# Tuning a nanobody against a Neisseriaceae peptidase-domain protein

The target was a Peptidase S24/S26A/S26B/S26C domain-containing protein from Neisseriaceae, possibly just one domain of it. The site combined isoleucine- and threonine-rich strands with largely polar loops.

Target sequence: MHDTTARLYQAAAQLRQIHDIAELALALAVSQQTLRNWEQKGLSKKGFQEAKQVFGLSIKWLESGDGDMLERLPEKFSEPSIVPTHNLDLTQFALQRLGLANKHIITQIVNNDNMLNTLSIGDIVLIDTTIQQYIGSGIYAITTPNGNMIYRINTFQNGFLMLIHDNPAYPPEIVRPDELGSLNITGRVVGKYGVVAL

Starting nanobody: QVQLVESGGGSAQPGGSLRLSCAVSGSDLDKYLAGWFRQAPGKQRELVARIPPGSDHTNYADSVKGRFTISRDNGWNTVYLQSNSLKPEDSAVYYCNVIGSLGGPYGNGNYWGQGTQVTVSS

The predicted pose of the binder on its target:
Amino acid sequence: MHDTTARLYQAAAQLRQIHDIAELALALAVSQQTLRNWEQKGLSKKGFQEAKQVFGLSIKWLESGDGDMLERLPEKFSEPSIVPTHNLDLTQFALQRLGLANKHIITQIVNNDNMLNTLSIGDIVLIDTTIQQYIGSGIYAITTPNGNMIYRINTFQNGFLMLIHDNPAYPPEIVRPDELGSLNITGRVVGKYGVVAL
Amino acid sequence: QVQLVESGGGSAQPGGSLRLSCAVSGSDLDKYLAGWFRQAPGKQRELVARIPPGSDHTNYADSVKGRFTISRDNGWNTVYLQSNSLKPEDSAVYYCNVIGSLGGPYGNGNYWGQGTQVTVSS
Repeated sequence: MHDTTARLYQAAAQLRQIHDIAELALALAVSQQTLRNWEQKGLSKKGFQEAKQVFGLSIKWLESGDGDMLERLPEKFSEPSIVPTHNLDLTQFALQRLGLANKHIITQIVNNDNMLNTLSIGDIVLIDTTIQQYIGSGIYAITTPNGNMIYRINTFQNGFLMLIHDNPAYPPEIVRPDELGSLNITGRVVGKYGVVAL
Repeated sequence: QVQLVESGGGSAQPGGSLRLSCAVSGSDLDKYLAGWFRQAPGKQRELVARIPPGSDHTNYADSVKGRFTISRDNGWNTVYLQSNSLKPEDSAVYYCNVIGSLGGPYGNGNYWGQGTQVTVSS
């Protein structure tokens, strides 16, 4: 059985207690033969759309098994007001707003003032972990035994790197070209979000 | 709380192999940047290998490329380092590290194991 179809069957059983191909075909408004074809070939585009519409399933989860089974968010708007989310994932919202939709991004909370003027204590930074070496001027997270440190990194003469705290109270650090292999970049900071009191 | 337990260290002859394991408890490994670091006596802790969450964009120190392979098994919640063609220079304490998104009220999700010794005879 194709993996996408197996996940559909799993979801139908878990969410609606549907264990019968005839019941599932009825729920999806497709023929049983369509489901049998999907057993061999996987879900069609329409199959993914129906699974999402009828069961609220994430297309990504159906395709790959990754992430949550259920599509995050939207309840139907049944009240006039309504952005319906007691479970809004601010990180996912920020990633979508930045056009960064992948699972390689991690978040870290800023817990010191070293990057003040750019990052405030309590800000959440978005770190692209596929970038583990210096690839140009930007803000990077660095792995240390005691935690991640966040720096602005620029080139400095003759292949040296300058690790800069945007808070001028903290002096910069210099990394020699022969020390670059010891610079343990966690990733590049590609965005942030935060909450401030007014 | 996330905890890491390394195993699989020990003694090897030059050219031999060891498989290091890092069992992760308290959270799902598939959400973490996972890696192995090592520290020889009198030296700084250095990156050996890393693997991002949901990706096979693996990164290796130049000194181990082609000899070491990092992998993850999300079913066993374990990170592995297959260490082949071992050299005396590979002797060190090897540390597992995972870095994830927000670790709740206790700050950022950066976790280290206690280390496992690898010793390659000269």

All structures and binding effects here were predicted from computer models rather than measured. Numbering runs sequentially along each chain, without an antibody scheme. Each step modified the current lead, initially the starting nanobody, and changes were kept only if it ranked higher with them.

## Step 1: K31L and S101T

Predicted affinity decreased sharply with K31L and S101T. In the binder, CDR1's K31 had grazed target I106, while CDR3's S101 hydrogen-bonded to the backbone of target T107. The variant had no reliable pose, leaving the cause unclear.

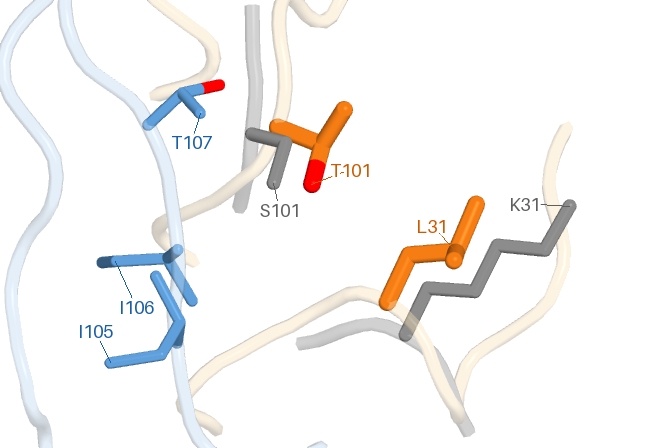
K31L and S101T near target I105, I106 and T107, with old side chains gray, new ones orange and target residues blue. Throughout, dashed lines are the polar contacts of just the one model drawn; the discussion ignores those that don't recur across predictions.

## Step 2: S101T and G109T

Pairing S101T with G109T in CDR3 ranked lower. Both threonines only brushed target T107, and binder G100 and N108 lost hydrogen bonds to target Q108. Branched side chains may have fitted this version of the loop poorly.

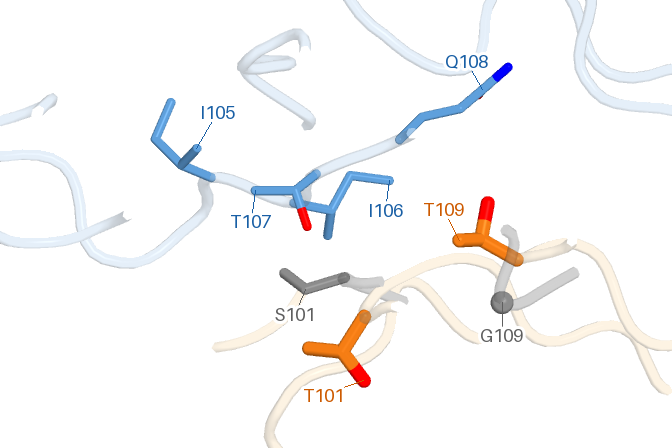
S101T and G109T beside target I105 through Q108.

## Step 3: L102P and N108D

L102P with N108D left computed binding about level. CDR3 gave up leucine's packing against target I109 and I124, and asparagine's hydrogen bonds to target Q108 and I109. New bonds from binder N59 to target Q132 and binder N110 to target T144 may have compensated.

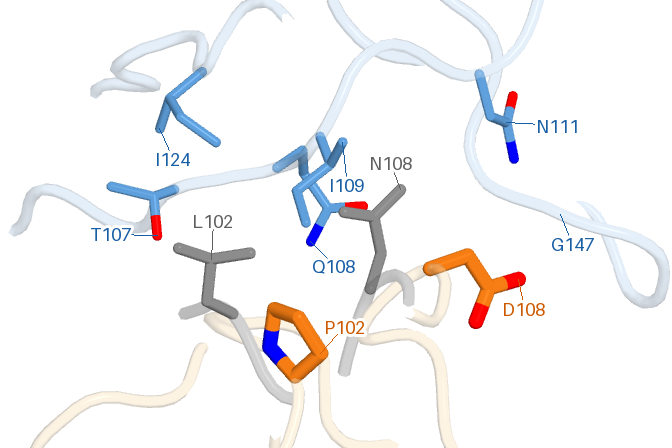
L102P and N108D near target Q108, I109, N111 and I124.

## Step 4: N59Y and I99G

N59Y and I99G brought a large predicted loss. Binder N59 had rested against target Q132, and binder I99 against target I106, T143 and T186. Glycine would remove that hydrophobic packing, but no dependable pose emerged to confirm this.

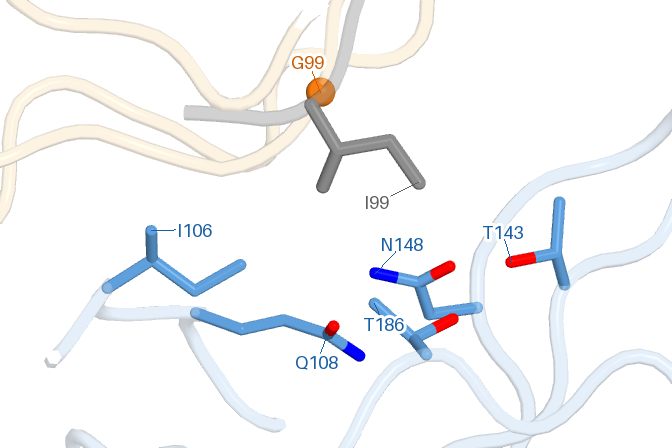
I99G facing target I106, T143 and T186.

## Step 5: G54R and I99N

Computed binding went down with G54R and I99N. CDR2's G54 had lain at the edge of target K103 and H104. The new pose was uncertain, but arginine might repel that lysine, and asparagine would put a polar amide against target I106.

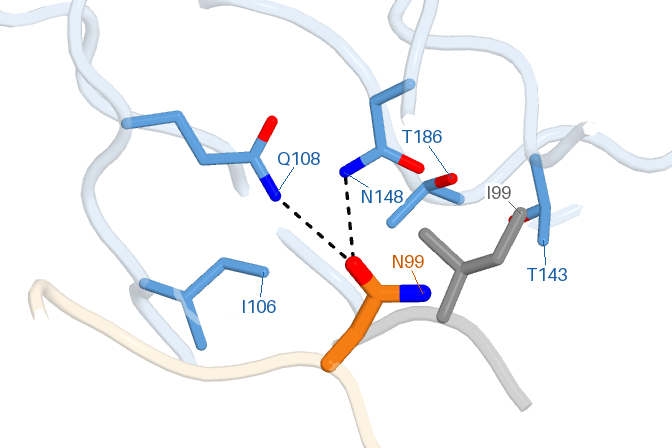
I99N near target I106, T143 and T186.

## Step 6: L33S and G54R

The L33S and G54R variant ranked far lower and could not be placed reliably. CDR1's L33 had packed against target T129, which a small, polar serine might not reach. The arginine could also have contributed.

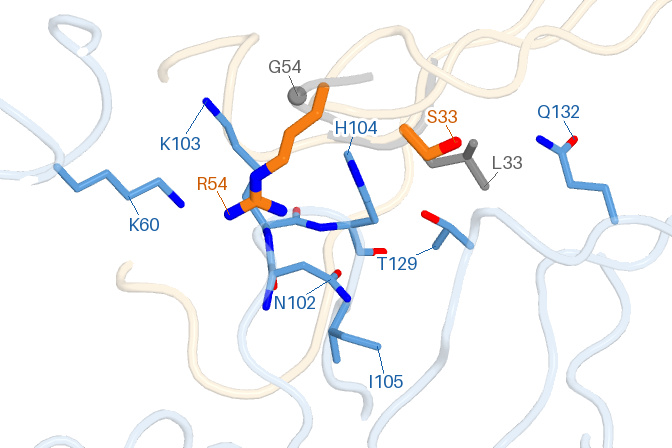
L33S and G54R laid onto the earlier pose, near target K103, H104 and T129.

## Step 7: G54D and G100S

G54D plus G100S gave a predicted loss. Binder D54 packed against the oppositely charged target K103, but neighboring binder P53 lost its hold on target H104. Binder position 100 also lost its backbone hydrogen bond to target Q108, perhaps because serine restricted the loop's shape.

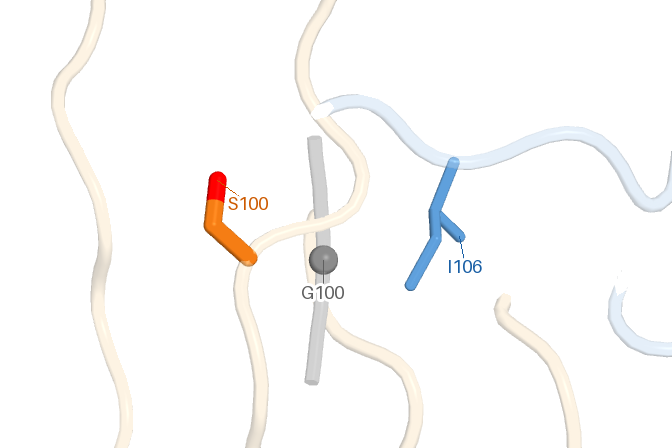
G100S next to target I106.

## Step 8: H57G and G100A

With H57G and G100A, predicted affinity decreased. No trustworthy pose resulted, but glycine would remove the CDR2 ring that lay against target T130. Alanine might also have disturbed CDR3's backbone bond to target Q108.

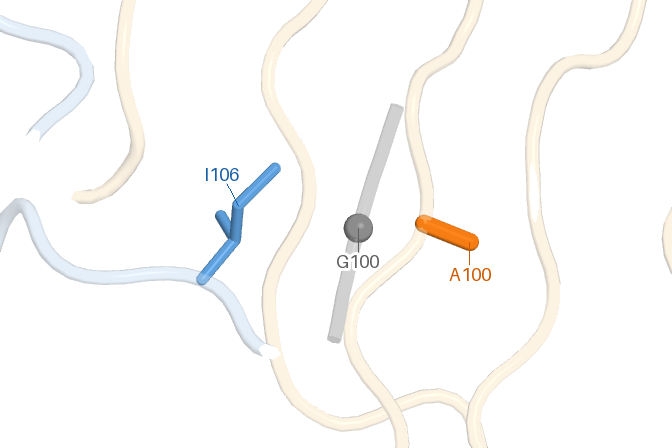
G100A next to target I106.

## Step 9: L33Y and N59Y

L33Y and N59Y sent computed binding far down. The original side chains had met target T129 and Q132, respectively. Tyrosines may have been too bulky there, although their placement was unresolved.

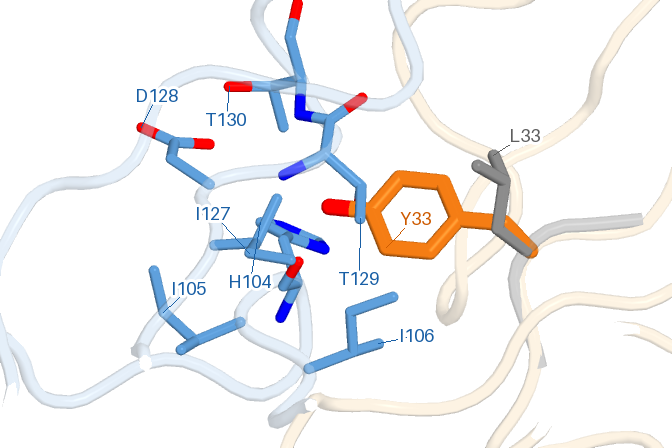
L33Y laid onto the earlier pose, near target I106, T129 and T130.

## Step 10: R50T and L102N

A large predicted loss followed R50T and L102N. CDR2's R50 had packed against target Q132 and hydrogen-bonded to target T143 and the I185 backbone. Threonine probably lacked that reach, while asparagine removed a hydrophobic partner for target I109 and I124. The variant's pose was uncertain.

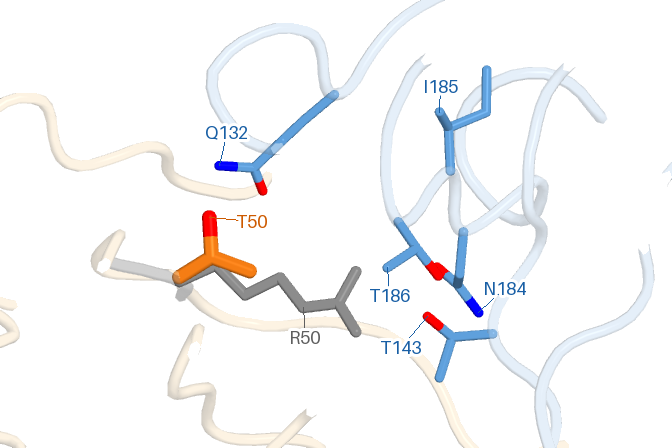
R50T laid onto the earlier pose, facing target Q132, T143 and I185.

## Step 11: P52L and N108L

P52L with N108L ranked much lower, without a reliable pose. Binder P52 had sat against target T129 and may have stiffened CDR2. Binder N108 had hydrogen-bonded to target Q108 and the I109 backbone, which a leucine side chain cannot do.

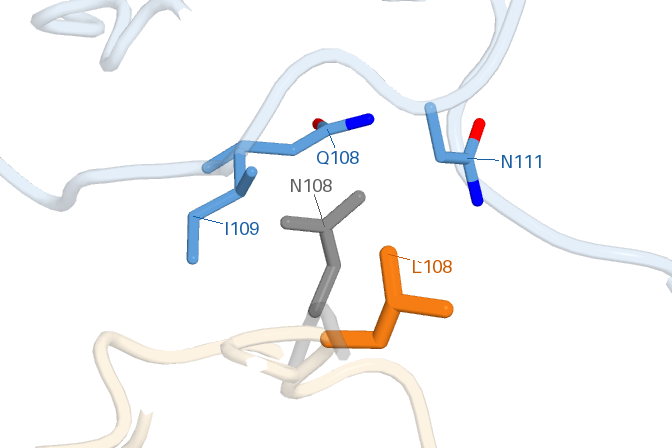
N108L beside target Q108, I109 and N111.

## Step 12: N59Y and N108L

Predicted affinity decreased steeply with N59Y and N108L. Compact amides facing target Q132 and Q108 gave way to more hydrophobic groups, and no clear pose emerged. Both changes had appeared in earlier large losses, but neither was tested alone.

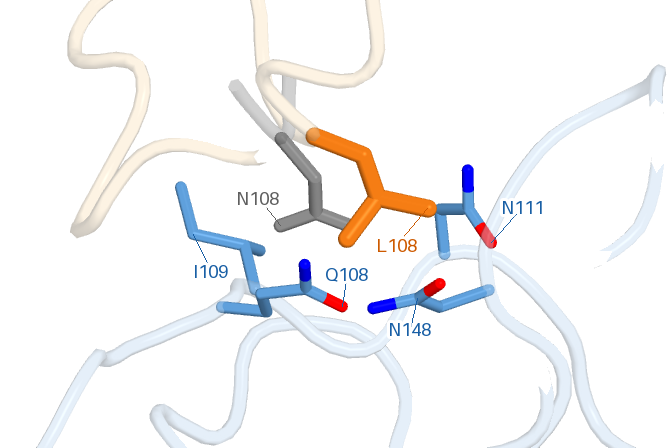
N108L near target Q108, I109, N111 and N148.

## Step 13: S55G and P105Y

S55G and P105Y left the ranking essentially unchanged. Glycine loosened binder position 55's contact with target H104, and neither residue at binder position 105 engaged the target steadily. The pose shifted, with binder P52 and D56 now contacting target H104, possibly offsetting backbone bonds lost from binder P53 and G100.

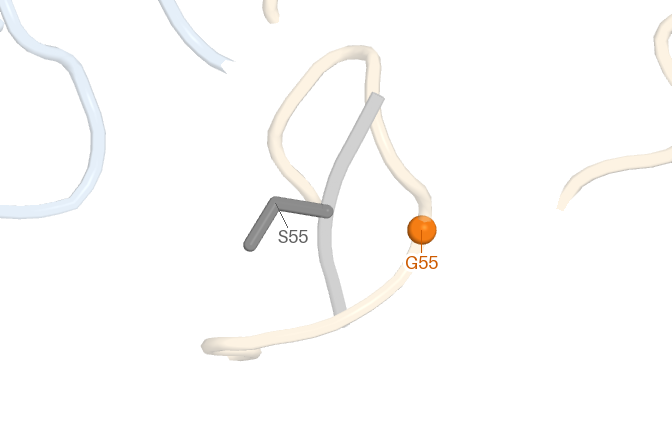
S55G with the old binder laid onto the new pose, and no target residue close enough to draw.

## Step 14: G100D and N108L

Computed binding dropped a long way with G100D and N108L. Both original CDR3 residues had hydrogen-bonded to target Q108. Disrupting those bonds is a plausible cause, though the variant could not be positioned with confidence.

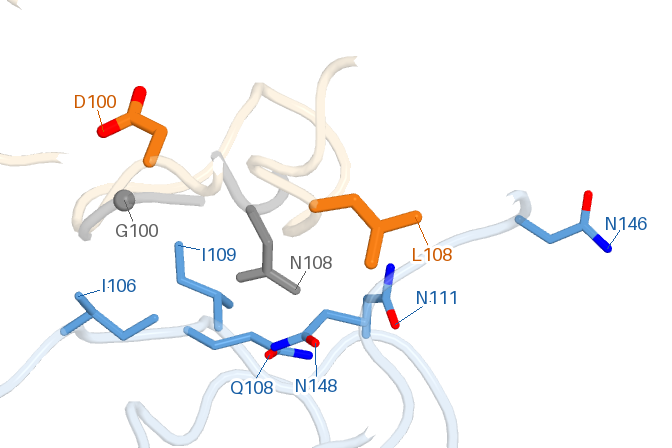
G100D and N108L around target I106, Q108 and I109.

## Step 15: L33F and N59G

L33F and N59G produced a heavy predicted loss and no dependable pose. Phenylalanine may have crowded target T129, while glycine left no side chain to meet target Q132.

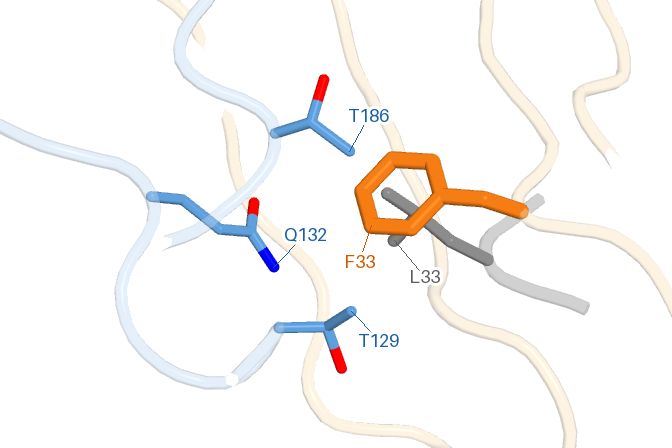
L33F near target T129, Q132 and T186.

## Step 16: P53A and N108E

The design carrying P53A and N108E ranked lower. Alanine only skimmed target K103 and H104, where proline had packed, and glutamate kept none of asparagine's steady contacts. Binder I99, G100 and L102 also lost contacts, suggesting a wider loosening of CDR3.

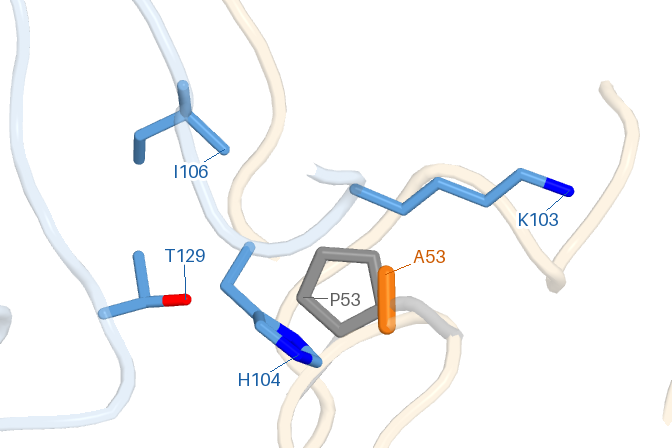
P53A beside target K103, H104 and I106.

## Step 17: L102E and G103P

Predicted affinity increased with L102E and G103P, and this variant became the current lead. The contacts did not explain why. Leucine's packing against target I109 and I124 disappeared, neither new residue touched the target steadily, and binder N108 lost its hydrogen bond to target Q108. Proline may have restrained CDR3 in a useful shape, but its effect was not isolated.

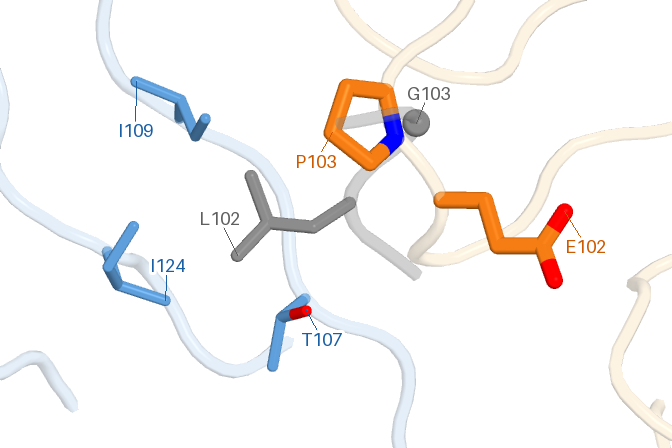
L102E and G103P near target T107, I109 and I124.

## Step 18: S101T and G109T

Adding S101T and G109T to the current lead gave a large predicted gain, and both were kept. Binder S101 had packed against and hydrogen-bonded to target T107. Its replacement packed against target I106 and bonded to T107 through its own backbone, including a backbone-to-backbone link. Threonine's extra methyl group and preference for extended conformations plausibly suited this strand. Binder position 109 lost its light touch on target Q108.

The pose also shifted. In the binder framework, F37 reached target T143, and the R45 and L47 backbones bonded to target N184, while binder L33, P52 and P53 gave up some contacts. The same pair had ranked lower in step 2, so its benefit evidently depended on L102E, G103P or both.

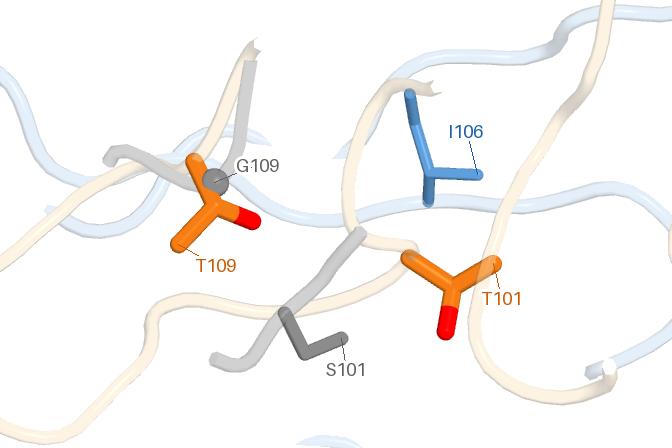
S101T and G109T with target I106, the old binder laid onto the new pose.

## The final design and what this target wants

The best design carried S101T, L102E, G103P and G109T. It ranked far higher than the start and had a confidently modelled interface.

Final nanobody: QVQLVESGGGSAQPGGSLRLSCAVSGSDLDKYLAGWFRQAPGKQRELVARIPPGSDHTNYADSVKGRFTISRDNGWNTVYLQSNSLKPEDSAVYYCNVIGTEPGPYGNTNYWGQGTQVTVSS

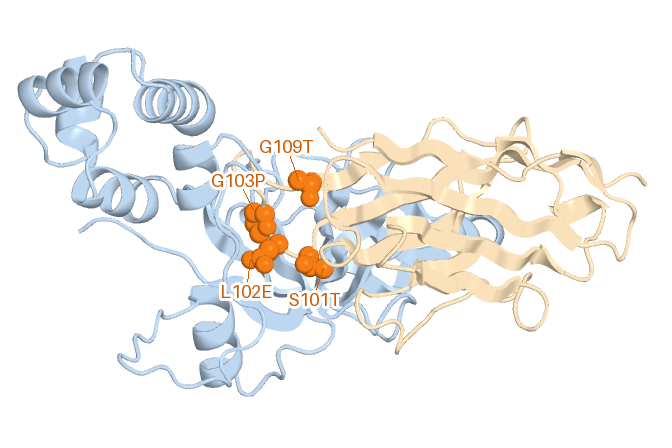
The final complex, with the target pale blue, the binder pale orange and side chains that differ from the start as orange spheres.

The predictions favored a CDR3 lying along the target's I106 to I109 strand. Binder T101 supplied a small branched side chain and backbone pairing, and binder P103 now packed its ring against target T107, Q108 and I109. Binder N108 offered a compact amide and bonded to the target I109 backbone. Binder E102 and T109 had no steady contacts, so their individual value remained unknown.

Elsewhere, the favored binder kept a medium aliphatic L33 against target T129, an H57 ring against target H104 and T130, and an N59 amide against target Q132. Its long R50 donated hydrogen bonds to target Q132, T143 and I185. Its framework aromatics, F37 and W112, covered target T143, P145 and N184.

The predictions disfavored pairs that shortened binder R50, made L33 small or aromatic, replaced N59 with tyrosine or glycine, or put leucine or glutamate at N108. In the starting binder, pairs replacing I99 or G100 also ranked lower. Since all changes came in pairs, these cautions apply to combinations, and a rejected pair can be worth retesting once the surrounding loop has changed.